Mutating a minibinder against a Gordonia MarR family regulator

The target is a DNA-binding MarR family transcriptional regulator from Gordonia.

Target sequence: MPSTDIDESVRATSDVLFRFLDTLACQQSARTADSLAATDLTLSQLRMLFVLHRENESVPVNTLADAVGLSLAAAGRGVDRLVGLEFVDRREDPDDRRVKRLSLTDEGRALLDQQFTQHSDDLTGVVAELPEDLRDTFRCTLSDVLSHLSPEKVTS

Starting binder sequence: SLSLKAQVFWAVAGLFAFGDQMSPQEYYDTAKTAYELAKKVREEQPELADTYDKMIKLIKEELDVLQ

All structures here are computed, so every effect on binding is a prediction and not a measurement.

The first mutant is E62→W, and its predicted binding is far weaker than that of the start. E62, in the binder's third helix, rests against target L43 and S44, hydrogen bonds to both the backbone and side chain of S44, and forms a salt bridge with target R47. With tryptophan there, the binder cannot be reliably placed on the target. A bulky, uncharged ring is probably a poor substitute for a carboxylate among these polar partners. The start remains the running best.

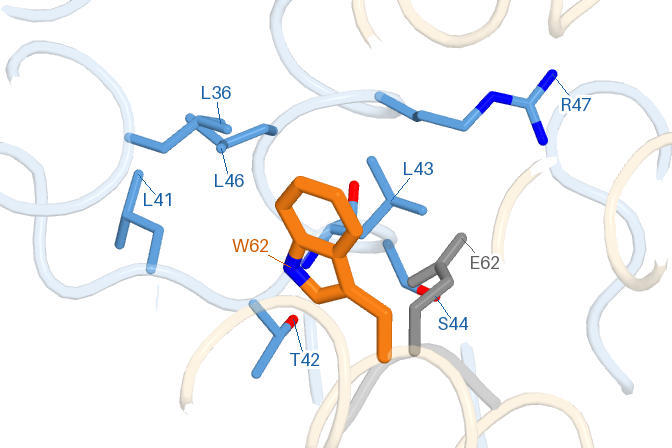
E62→W, with the old side chain in gray, the new one in orange, and target residues including L43, S44 and R47 in blue. The close-ups each come from a single predicted structure, whose polar contacts are dashed; the text goes by what most predictions agree on, which may be fewer bonds.

L58→H is predicted to diminish binding sharply. One turn from E62, this binder leucine lies against target L36 and L43, and the mutant has no dependable bound model. The likely problem is that histidine brings polar nitrogens to a hydrophobic patch whose side chains cannot hydrogen bond with them. Leucine stays.

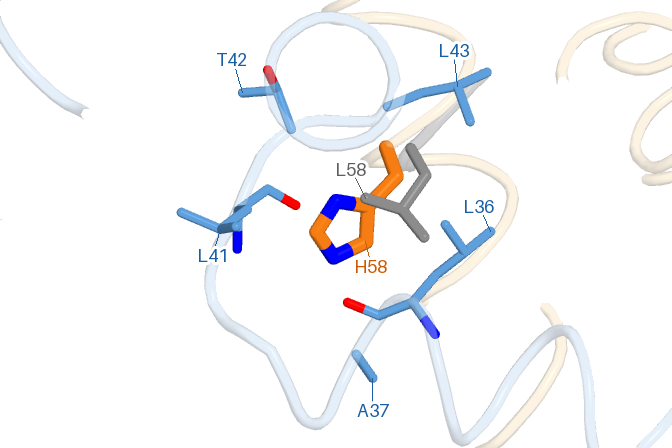
L58→H beside target L36, A37, L41, T42 and L43.

The double mutant W10→L/E62→H is far inferior by the score. W10, in the binder's first helix, covers target L21 and A25, while E62 supplies the polar links to target S44 and R47. No clear binding arrangement emerges once both are replaced. A smaller hydrophobic surface, the lost negative charge or both could be responsible, and neither mutation is kept.

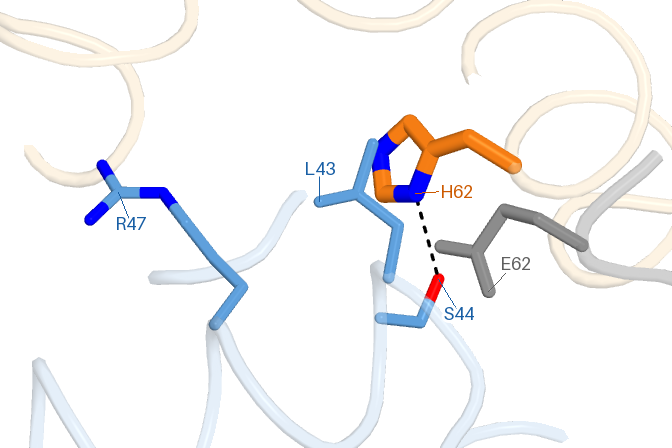
The E62→H mutation of the pair, with target L43, S44 and R47.

With A6→L/F16→W, predicted binding is reduced. Binder A6 sits against target D22, and binder F16 lies among target L43, L46, R47 and F50. Both mutations add bulk where the proteins already meet, so crowding is plausible, but the modelled complex is too uncertain to show it at either site. The pair is dropped.

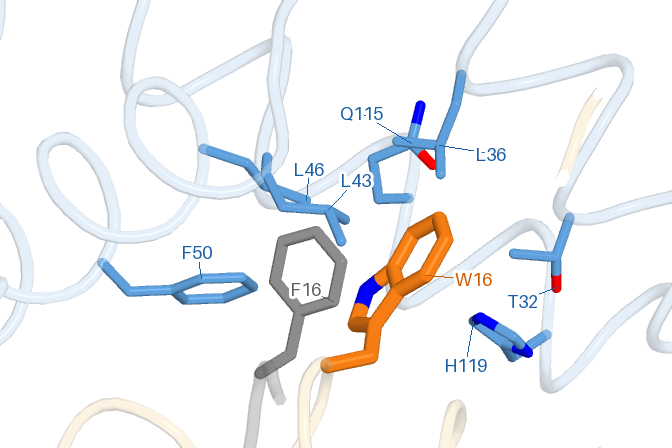
The F16→W mutation of the pair, among target residues including L43, L46 and F50.

F16→L is predicted to boost binding. Of the phenylalanine's partners, leucine retains only target L46, but further along the helix binder K5 gains a backbone hydrogen bond with target S29 and binder A6 reaches target A25. A smaller hydrophobic residue may let the whole helix settle more comfortably, even though it touches less of the target itself. This mutant becomes the running best.

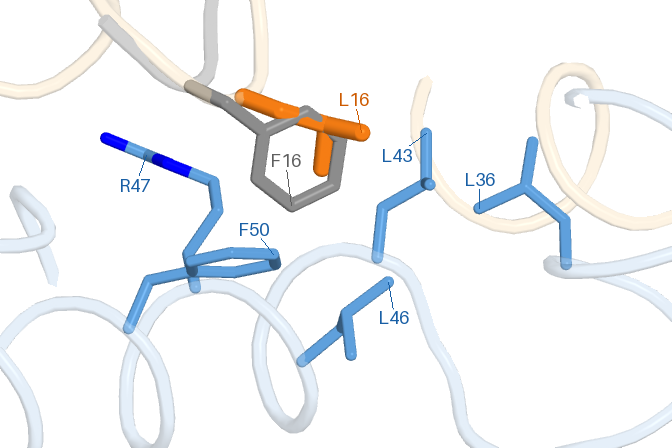
F16→L with target L36, L43, L46, R47 and F50.

The V8→Y mutant is expected to be a weaker binder than this running best. Binder V8 only grazes target S29, and tyrosine does little more, brushing S29 and A33. Meanwhile binder A6 loses target A25, and binder L58 trades target L36 for T42. The large ring seems to disturb other packing without earning a firm contact, so valine is retained.

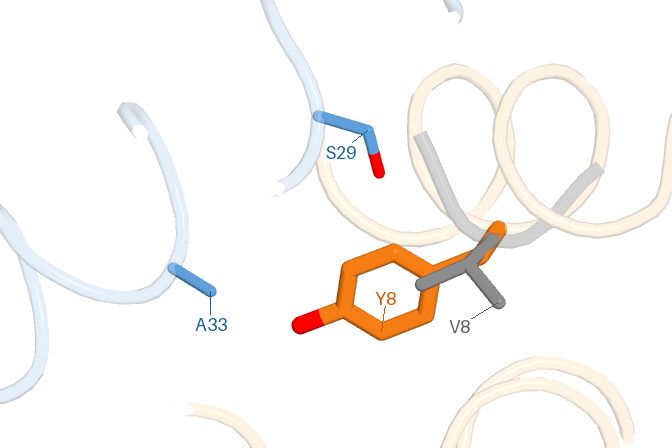
V8→Y near target S29 and A33.

For A6→Y, predicted binding is weaker. The alanine fits against target D22 and A25, whereas tyrosine meets L21 and D22. Binder K5 and Y52 lose their hydrogen bonds with target S29, and binder W10 comes away from target A25. This suggests that a small residue at position 6 lets the helices approach closely. Alanine stays.

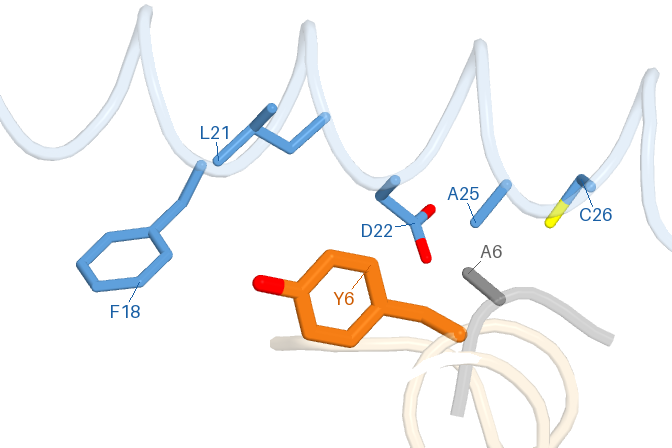
A6→Y facing target F18, L21, D22, A25 and C26.

F9→S leaves predicted binding essentially unchanged. Binder F9 spans target A25, Q28 and S29, while serine reaches only S29. The backbone hydrogen bond between binder K5 and target S29 also goes, as does the contact of binder T51 with target A30. The contacts do not explain why these losses cost so little. With no gain, the mutation is not adopted.

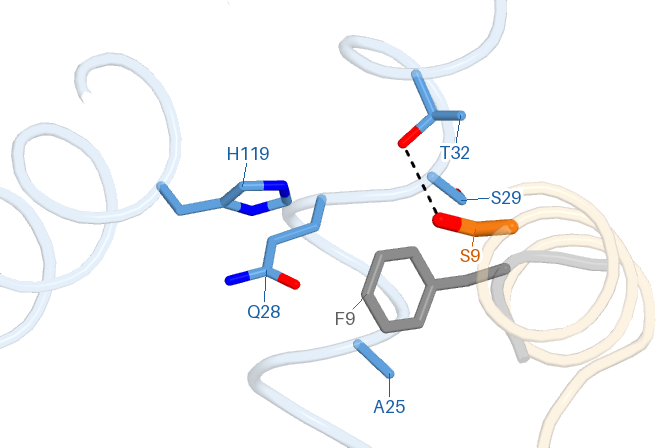
F9→S with target residues including A25, Q28 and S29.

Y27→F is about level with the running best by the score. In the running best, this tyrosine of the binder's second helix leans on target R47, and phenylalanine does the same, so the hydroxyl appears dispensable. Elsewhere, binder L16 and L58 pick up target L43 and T42 respectively, while binder G19 loses a backbone hydrogen bond with R47. Tyrosine is left in place.

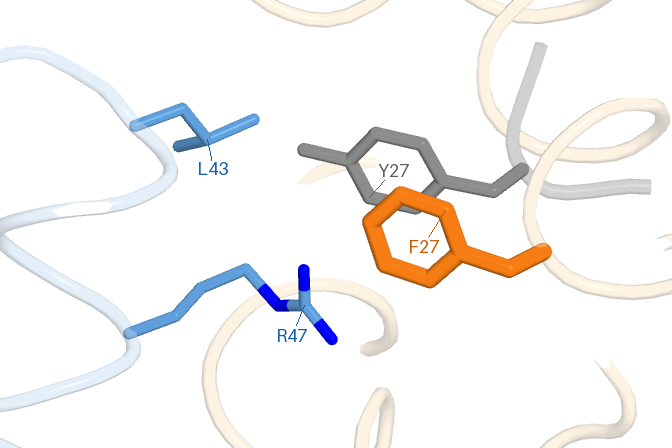
Y27→F next to target L43 and R47.

With K5→E, predicted binding is improved. Glutamate keeps the lysine's contact with target C26 but not its backbone hydrogen bond with target S29. Binder L2 now touches target L21, binder W10 hydrogen bonds to the L21 backbone, and binder L16 reaches target L43, although some contacts with target A25, S29 and A67 lapse. The reversed charge forms no salt bridge, so the benefit may come from a shift in how the helix sits. E5 joins L16 in the running best.

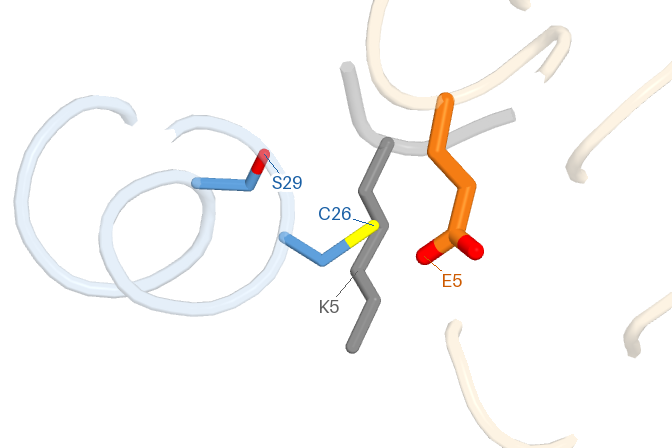
K5→E beside target C26 and S29.

W10→V/E61→L is predicted to diminish binding. Binder W10 lies across target L21, L24 and A25 and hydrogen bonds to the L21 backbone, whereas binder E61 only skims target T42. Neither replacement holds a lasting contact. Losing the tryptophan is the more obvious cost, since valine has neither its reach nor its ring NH, but the pair does not separate the two effects. Both mutations are discarded.

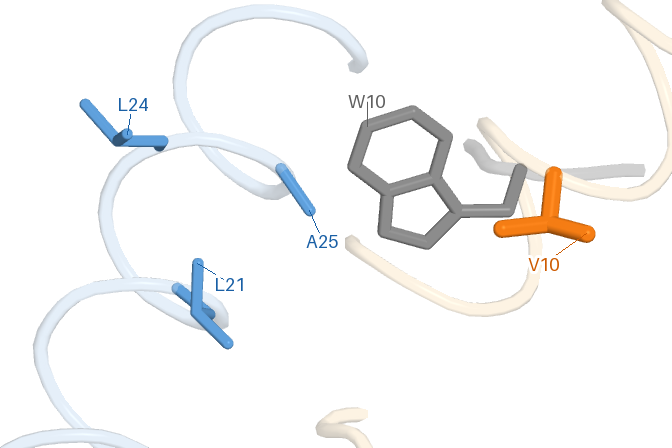
The W10→V mutation of the pair, with target L21, L24 and A25.

The A17→Y mutant is inferior by the score. Binder A17 has no consistent partner, while tyrosine reaches target F50 and F116 and makes a backbone hydrogen bond with target R54. However, binder L2, G19 and K54 lose their respective contacts with target L21, R47 and A33. Accommodating the ring may cost more elsewhere than it gains locally, and the running best is unchanged.

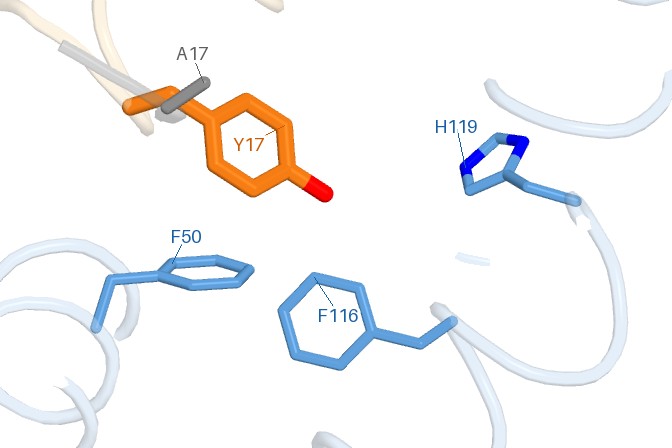
A17→Y with target F50, F116 and H119.

Predicted binding is much weaker with F9→Y. Both rings lie along target A25, Q28, S29 and T32, and tyrosine adds a hydrogen bond to Q28. Binder K54 loses target A33, but other contacts are gained, so the interface offers no clear reason for so large a drop. Phenylalanine stays.

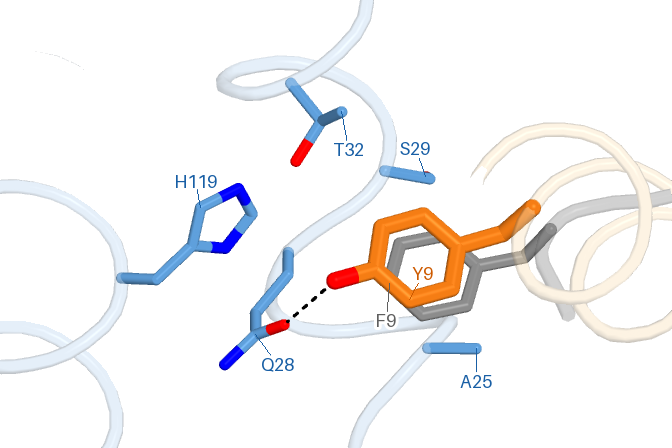
F9→Y along target A25, Q28, S29 and T32.

S3→T gives reduced predicted binding. In the binder's opening loop, S3 holds target D22 through backbone and side-chain hydrogen bonds. Threonine preserves these and adds packing against D22. Among other shifts, however, binder L2 leaves target L21, binder W10 loses its hydrogen bond to that residue, and binder F9 leaves target T32. The extra methyl group may nudge this end of the binder out of position, and serine is kept.

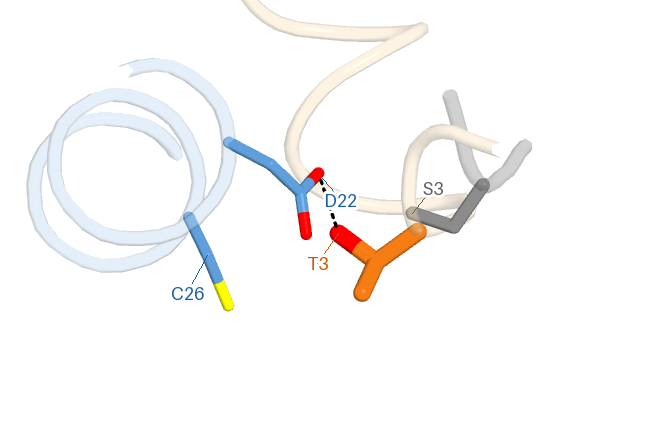
S3→T near target D22 and C26.

The Y52→Q mutant is expected to be a stronger binder. At this site in the binder's third helix, both residues make only glancing contact with target S29, and the visible gain is that binder E5 now rests on S29. A slimmer, flexible polar side chain may suit the edge of the interface, though the contacts say little about why. Q52 is carried forward with E5 and L16.

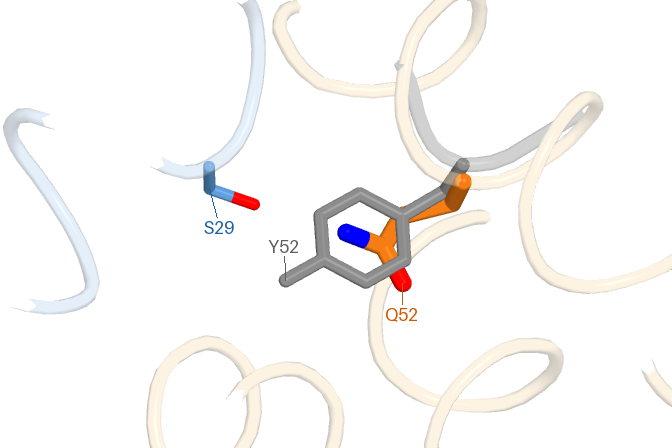
Y52→Q beside target S29.

A13→E/A17→Y is superior by the score. Binder A13 has no persistent contact, and A17 only brushes target R54. In the mutant, E13 and Y17 both hydrogen bond to target H119, and the tyrosine ring lies against target F50 and H119. Binder L15 also gains target L43, while binder L16 loses target L36. Since A17→Y alone is unfavorable in the earlier mutant, glutamate may help the tyrosine engage the histidine. However, E13 is untested alone and position 52 has also changed, so the credit belongs to the pair. Both mutations enter the running best.

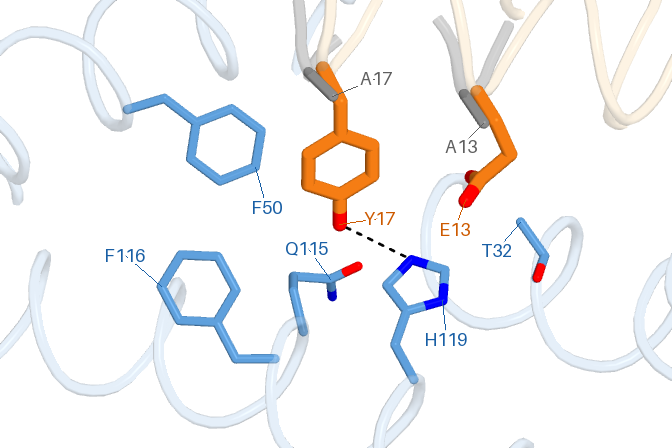
A13→E/A17→Y with target residues including F50, F116 and H119.

F9→V is predicted to diminish binding. Where phenylalanine covers target A25, Q28, S29 and T32, valine meets only S29. Binder E13 switches its hydrogen bond from target H119 to T32, and target L21 loses its contact with binder L2 and its hydrogen bond with binder W10. Given the earlier tolerance of serine, these rearrangements may matter more than the smaller size itself. The mutation is not kept.

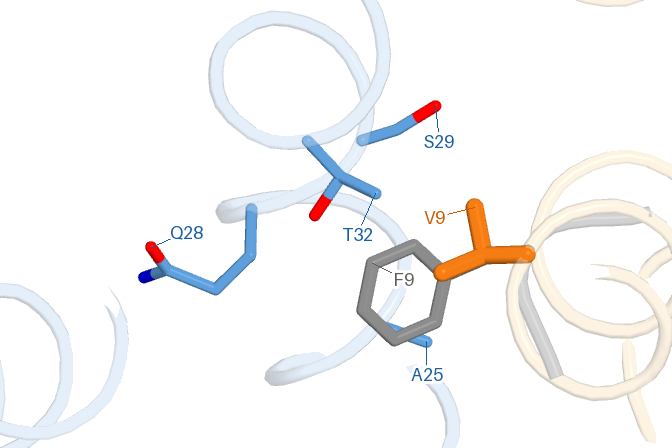
F9→V facing target A25, Q28, S29 and T32.

When F9→Y is made on the present running best, predicted binding is about unchanged. Tyrosine covers the same target residues as phenylalanine, A25, Q28, S29 and T32, this time without a hydrogen bond to Q28. The same mutation is very costly before E13, Y17 and Q52 are present, which suggests that its effect depends on the surrounding sequence. Phenylalanine is retained.

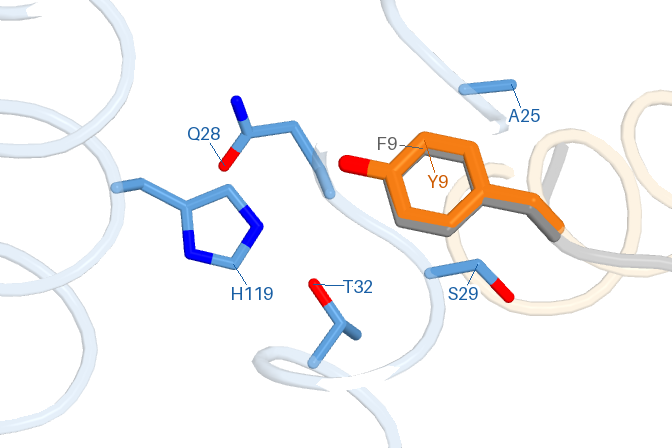
F9→Y with target A25, Q28, S29, T32 and H119.

The best design overall carries K5→E/A13→E/F16→L/A17→Y/Y52→Q. Its predicted binding is far stronger than that of the start, and its interface is modelled with confidence.

Final binder sequence: SLSLEAQVFWAVEGLLYFGDQMSPQEYYDTAKTAYELAKKVREEQPELADTQDKMIKLIKEELDVLQ

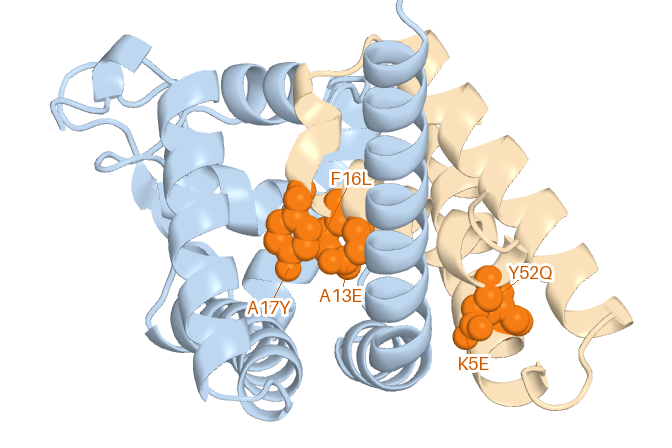
The whole final complex, with the target in pale blue, the binder in pale orange, and the side chains that differ from the start as orange spheres.

Against this target, the predictions favor a binder that engages mainly through its first and third helices. In the third, they favor hydrophobic L58 against target L36 and L43, and acidic E62 hydrogen bonding at target L43 and S44. Near the binder's N terminus, they favor serine at 3 and a small residue at 6 against target D22, and they retain W10 over target L21 and A25, although its replacements are tested only in pairs. Position 16 does better with leucine than phenylalanine beside target L43, L46 and F50, while E13 and Y17 together supply hydrogen bonds to target H119. Around target S29, glutamate is preferred at binder position 5 and glutamine at 52. Phenylalanine is the dependable choice at 9, and either phenylalanine or tyrosine serves at 27.

The predictions argue against histidine at binder position 58, tryptophan at 62, tyrosine at 6 or 8, threonine at 3 and valine at 9. They also discourage judging a side chain by its own contacts alone, because a local gain often comes with losses elsewhere along the interface.